# Mutating a minibinder against trimethylamine corrinoid protein

The target is a bacterial trimethylamine corrinoid protein.

Target sequence: MIEQGVVESAGQCLIKGSKEEAVSLARQVIDGGADPVELMNLAFIPAINEVGDRFGRGQLFLPELITAADAMKAVTDVVNEVLSATTTVRSNKGTILIATVKGDVHDIGKCIVTSLLQANGFRVHDIGRDIDTEKIVEQAVQHDVDIIGTSALLTTTMPRQKELEELLKAKGLREKFKTMVGGAPVTPRWAQRIGADAYAEDAQDGVRKAEQLLAIAVS

Starting binder sequence: RRRLTPEELERYFQRFMEALGGEAASLLFFLQSPEAARRLRAALFAAIARNPEEFERFVEEFERQ

A model of the two together, with the target as the first chain:
């Protein structure tokens, strides 16, 4: 349960760009028993959205956007620490490879995606960012994964997700793996067009889609 | 004065993302809802288009810190 005072304080911490205050708030609220995913969804994600919207309205500028992002990164490190310590376990839900496609600079494994999937009972192989398509396939085979999840944040790197579909078919491997795609320019229509098995809107939807792809009962 | 092509805009945006680092880029553009991410991306593209040289100078100064 996230109180309104926490929501307001998260907003102020990010608008100020105060990393120390944002981390202190997050630790205090989590130590008080709050769900770290709830804290992110109800307080800090809305806070960073408001910073972005103020930037779009001309009320904040690039320095404030950057310091807010840096403060948010520090909060996410706290949340990842807590989620990684979660004892949910040695589950049999399945194995997922996570990669950011070649040419793309973001590191999907360092946001809460990996920690959230692990907390929900998936085994995750995070192979990093800027990973070429051949390497993605090699790692998927090596680790015998159930799902290959890829992320792209640039329209120029999205074609790598299509390339993966084509390479899996060319190697006779397409039926061995489920594929899931995400990223800001990625849409359900793109996923359908390239033949991906699922589109993930965000980290929590990634968990839901992974469960659906492997026919696991939603708890 | 000149309008940037979509490809040129994306190169500036990619440069900003590199300066932020992969972690911050993921937080600003993936962790959010798709709608919020699209709004922020559009706002950054508008800022780039308005004055790409000023934007690039800022990114370079930020990296030096």
């Amino acid at each position: 349960m996230i109180e309104q005072g926490v929501v307001e304080s998260a907003g102020q911490c990010l608008i100020k760009g105060s990393k120390e205050e944002a981390v202190s708030l997050a630790r205090q609220v989590i130590d008080g028993g709050a769900d770290p995913v709830e804290l992110m969804n109800l307080a800090f994600i809305p806070a960073i959205n408001e910073v972005g919207d103020r930037f779009g309205r001309g009320q904040l500028f690039l320095p404030e956007l950057i310091t807010a992002a840096d403060a948010m990164k520090a909060v996410t490190d706290v949340v990842n620490e807590v989620l990684s310590a979660t004892t949910t376990v040695r589950s049999n839900k399945g194995t997922i490879l996570i990669a950011t496609v070649k040419g793309d600079v973001h590191d999907i494994g360092k946001c809460i995606v990996t920690s959230l999937l692990q907390a929900n009972g998936f085994r995750v192989h995070d192979i990093g960012r800027d990973i070429d398509t051949e390497k993605i396939v090699e790692q998927a085979v090596q680790h015998d994964v159930d799902i290959i999840g890829t992320s792209a944040l640039l329209t120029t790197t999205m074609p790598r997700q299509k390339e993966l579909e084509e390479l899996l078919k060319a190697k006779g491997l397409r039926e061995k793996f489920k594929t899931m795609v995400g990223g800001a320019p990625v849409t359900p229509r793109w996923a359908q067009r390239i033949g991906a098995d699922a589109y993930a809107e965000d980290a929590q939807d990634g968990v839901r889609k992974a469960e659906q792809l492997l026919a696991i009962a939603v708890s | 004065r000149r309008r940037l092509t979509p490809e040129e805009l994306e190169r500036y945006f990619q440069r900003f993302m590199e300066a932020l680092g992969g972690e911050a880029a993921s937080l600003l553009f993936f962790l959010q809802s798709p709608e919020a991410a699209r709004r922020l991306r559009a706002a950054l593209f508008a800022a780039i288009a308005r004055n790409p040289e000023e934007f690039e100078r800022f990114v370079e100064e930020f990296e030096r810190q």

All structures and effects on binding are computed by a model, not measured.

Step 1. E23->S/R41->L is predicted to bind far worse than the starting design, which remains the incumbent. Binder E23 lies against target K73 and K110, forming a salt bridge with K73, while binder R41 hydrogen-bonds to the backbone of target L153. Serine lacks the charge and leucine's side chain cannot donate a hydrogen bond, so either loss could matter, but the variant cannot be placed reliably.

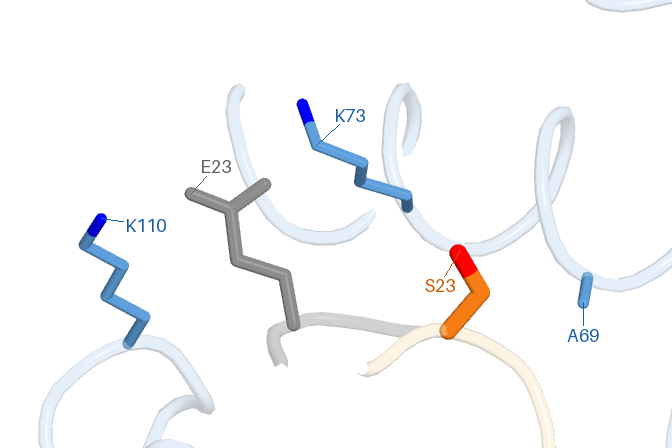
E23->S laid onto the earlier design's pose near target A69, K73 and K110, with the old side chain gray, the new one orange and target residues blue. These views use one predicted model apiece and draw its polar contacts as dashes; the description keeps to bonds found in a majority of the models.

Step 2. P34->G/F58->T scores above the starting design and becomes the incumbent. In binder helix 3, P34 rests against target E201, whereas glycine makes a backbone-to-backbone hydrogen bond with it, plausibly helped by the amide hydrogen that proline lacks. In helix 4, the smaller T58 still touches target L62 and P63 but no longer reaches I66. Neither mutation can be credited alone.

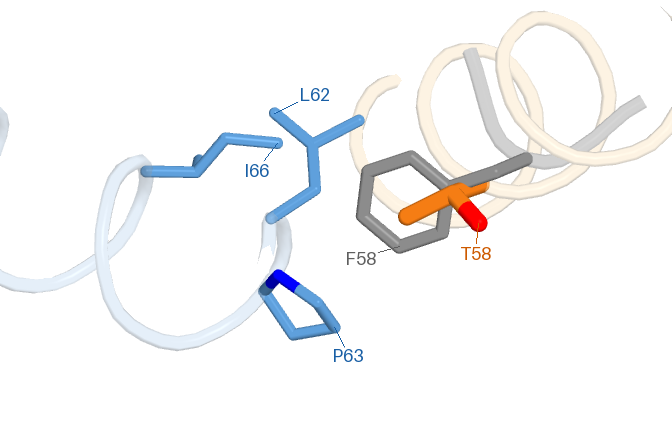
F58->T beside target L62, P63 and I66.

Step 3. L27->Q/F30->Y scores level with the incumbent and is not kept. Glutamine stays against target M72 and K73, loses C111 and hydrogen-bonds to T76. Tyrosine exchanges the phenylalanine's target neighbours, including I108 and V113, for H106, S151, L153 and G183, with a hydrogen bond to S151. The new polar contacts may simply offset the lost packing.

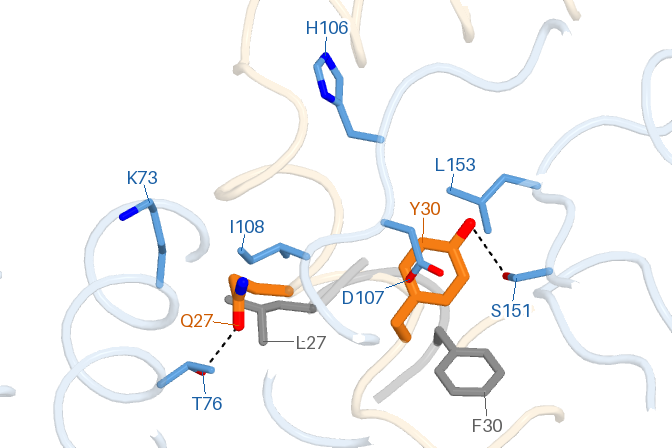
L27->Q/F30->Y among target K73, T76, H106, I108, S151 and L153.

Step 4. G22->P leaves predicted binding essentially unchanged, so the incumbent stands. Proline preserves the backbone hydrogen bond to target D107 and adds packing against H106 and D107. Next door, binder E23 loses its salt bridge to target K73, which may cancel any benefit from the ring.

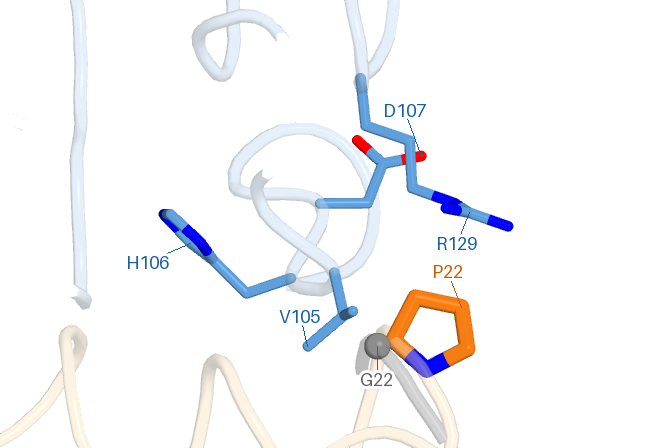
G22->P near target V105, H106, D107 and R129.

Step 5. A43->L scores far below the incumbent. The alanine, in binder helix 3, sits against target F55. Leucine reaches G56 as well, while binder L40 loses contact with target G52. The helix probably lies so close to the target here that a larger side chain disturbs its seating.

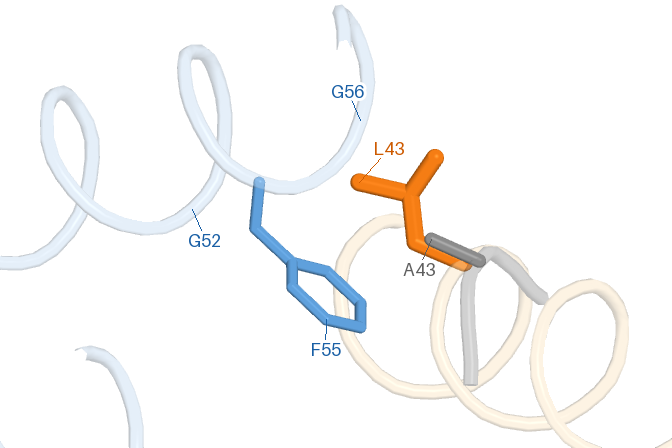
A43->L facing target G52, F55 and G56.

Step 6. With A47->P, the design is predicted to bind far worse. Both alanine and proline only graze target F55, so direct contacts do not explain the drop. The likely cause is the backbone, since proline interrupts helical hydrogen bonding and could distort binder helix 3.

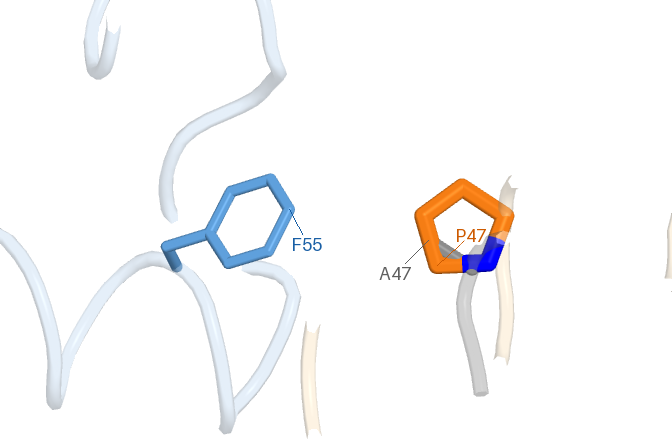
A47->P next to target F55.

Step 7. L44->E falls far below the incumbent. Binder L44 nestles against target F55 and L65, both hydrophobic, and the glutamate variant has no dependable modelled position. Burying a carboxylate here would presumably strip away its water without offering a compensating partner.

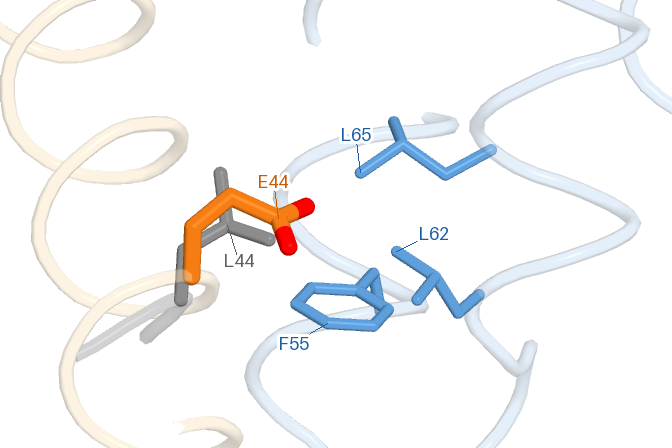
L44->E laid onto the earlier design's pose, with target F55, L62 and L65.

Step 8. L28->N/A43->I is predicted to bind far worse than the incumbent. Binder L28 ordinarily meets target I48, L65 and A69, and binder A43 meets target F55, but how the variant docks is uncertain. Asparagine brings a polar amide to a greasy patch, and isoleucine adds bulk where leucine already fares badly. Either could account for the result.

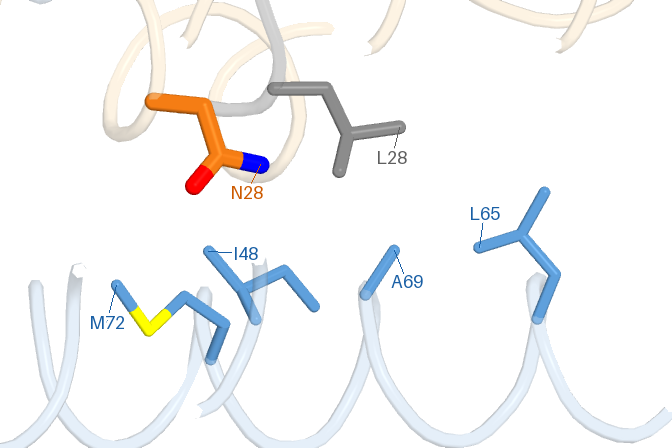
L28->N with target I48, L65, A69 and M72.

Step 9. The mutation L40->F scores far below the incumbent. Phenylalanine retains the leucine's contacts with target G52 and L65 and adds F55, but binder L44 comes away from target L65. The ring may crowd a snug patch, gaining a contact at its neighbour's expense.

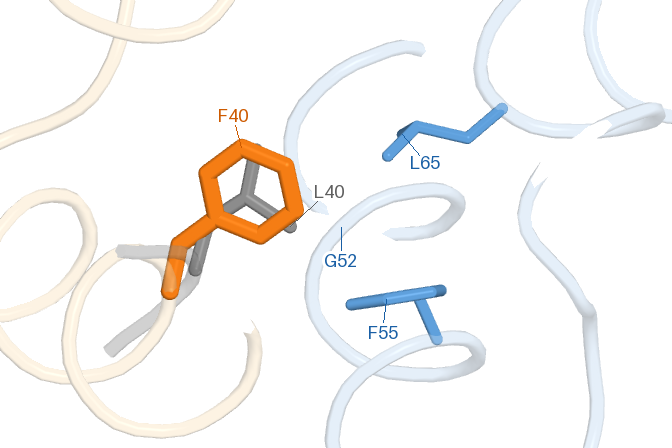
L40->F against target G52, F55 and L65.

Step 10. For E18->F/A43->V, predicted binding is far worse. Binder E18 lies against target V105, which phenylalanine scarcely reaches. Valine at 43 touches target F55 and G56, and binder L40 again loses target G52. The echo of step 5 suggests crowding at 43, although a cost at 18 cannot be excluded.

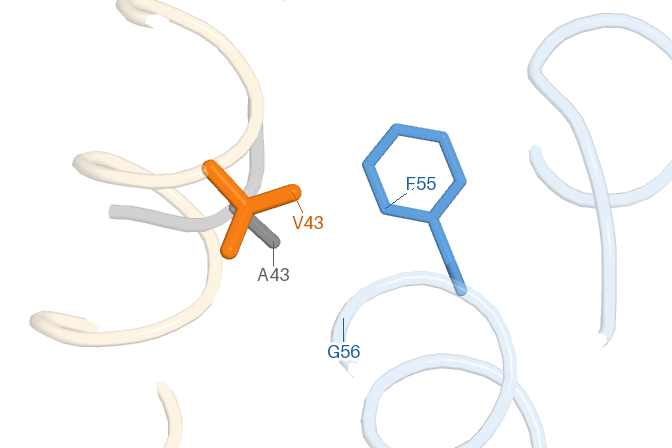
A43->V beside target F55 and G56.

Step 11. E10->M/A47->H scores far below the incumbent, which is still the design from step 2. Binder E10 touches target L154 and hydrogen-bonds to both the backbone and side chains of T155 and T156, a network methionine is unlikely to reproduce. Histidine also adds bulk where binder A47 skims target F55. The variant yields no trustworthy arrangement, and the two effects cannot be separated.

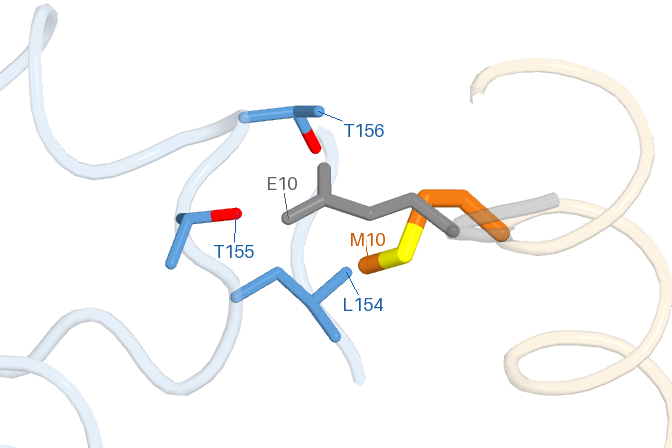
E10->M near target L154, T155 and T156.

Step 12. F30->L is predicted to bind about as well as the incumbent and is not carried forward. Leucine keeps target I108 and picks up G183, giving up V113, G182, D202 and A203. Together with step 3, this suggests that binder position 30 accepts several sizeable side chains and does not need an aromatic ring.

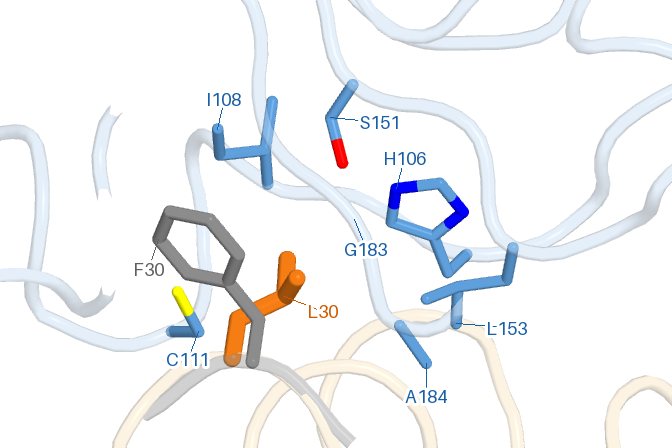
F30->L among target H106, I108, C111, S151, L153, G183 and A184.

Step 13. L27->A scores above the incumbent and replaces it. Leucine contacts target M72, K73, T76 and C111, while alanine touches only M72. Nearby, however, binder A24, F29 and L31 gain contacts with target K73, A184 and C111 respectively, though binder Q14 and M17 lose some. A smaller side chain may let helix 2 settle more comfortably, which would fit the lack of gain with the longer glutamine in step 3.

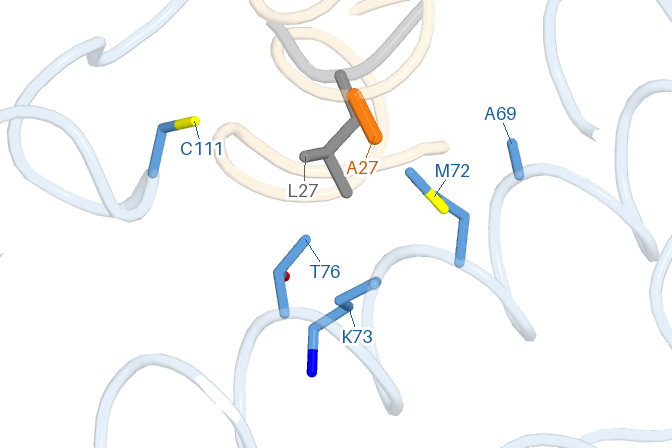
L27->A with target A69, M72, K73, T76 and C111.

Step 14. Q32->Y is predicted to bind worse than the new incumbent and is dropped. Both versions of this binder loop residue lie against target I48 and N49, but the hydrogen bond shifts from the backbone of N49 to that of I48. Binder F29 and L31 lose the contacts just gained, so accommodating the ring may displace the surrounding segment.

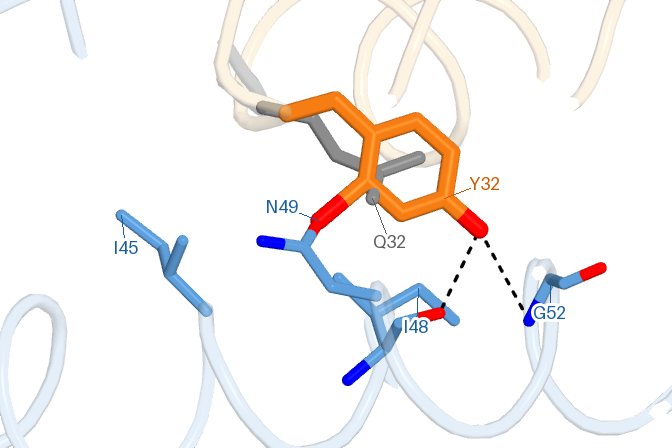
Q32->Y near target I45, I48, N49 and G52.

Step 15. G22->P/F62->R is predicted to bind better and becomes the incumbent. Binder G22 by now only brushes target D107, whereas proline rests against H106 and R129. Arginine preserves the phenylalanine's contact with target I66 and adds a salt bridge to D70, suiting a spot where hydrophobic surface borders an acid. The neutral result in step 4 points toward arginine as the source of the gain, but that comparison predates L27->A, so proline may contribute too.

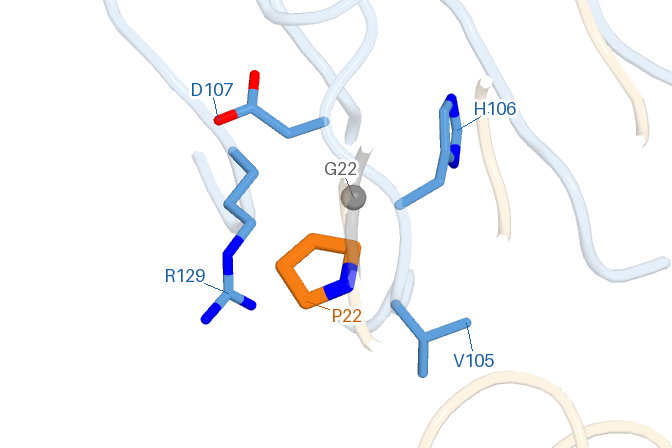
G22->P alongside target V105, H106, D107 and R129.

Step 16. F13->Y/E18->N scores about the same as the incumbent, which stays. In binder helix 1, tyrosine keeps target L154 but loses L153, and the shorter asparagine hardly reaches target V105, the glutamate's partner. These particular contacts seem dispensable, unless the two mutations offset one another.

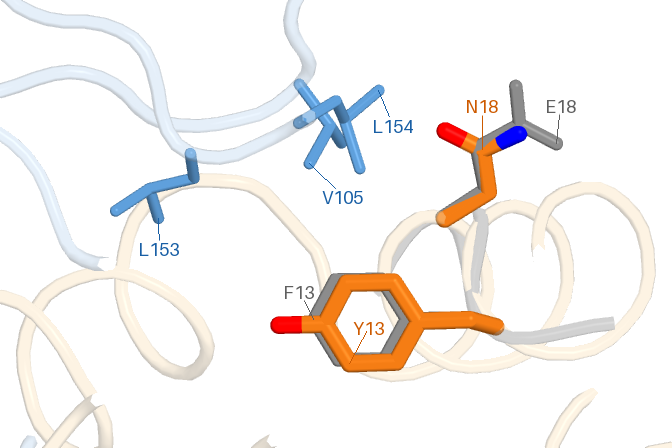
F13->Y/E18->N near target V105, L153 and L154.

The best design overall comes from step 15 and carries G22->P/L27->A/P34->G/F58->T/F62->R. It is predicted to bind far better than the start, and its interface is modelled with confidence.

Final binder sequence: RRRLTPEELERYFQRFMEALGPEAASALFFLQSGEAARRLRAALFAAIARNPEEFERTVEERERQ

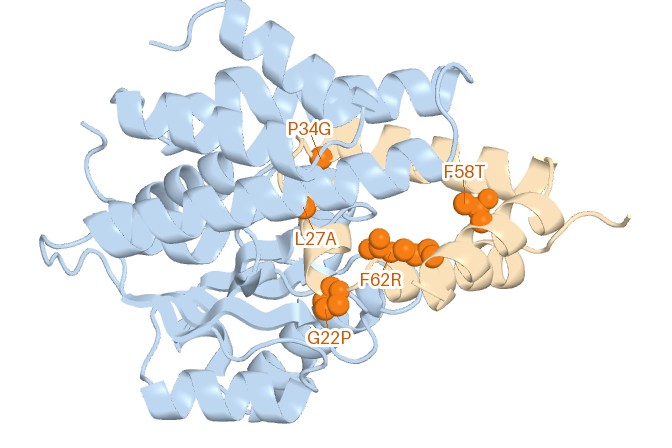
The whole final complex, with the target pale blue, the binder pale orange and side chains that differ from the start as orange spheres.

Against this target, the predictions favor a closely fitted hydrophobic core, with binder leucines at 28, 40 and 44 covering target I48, G52, F55, L65 and A69. The evidence is cleanest at 40 and 44, each mutated alone. Alanine is favored at binder 27 and 43, facing target M72 and F55, where larger side chains add contacts without helping.

Around that core, the favored design keeps binder E10 by target T155, binder E23 paired with target K73, and binder Q32 against target I48 and N49. It adds binder G34 for backbone bonding to target E201 and binder R62 for pairing with target D70, along with its own P22 and T58. Apart from Q32, support for these choices comes from paired mutations. Binder position 30 is more permissive, as 13 and 18 appear to be.

The predictions argue against charge at binder 44, bulk at 43, proline at 47, phenylalanine at 40 and tyrosine at 32. Less directly, they also disfavor a polar residue at 28 and the loss of the binder's E10, E23 or R41.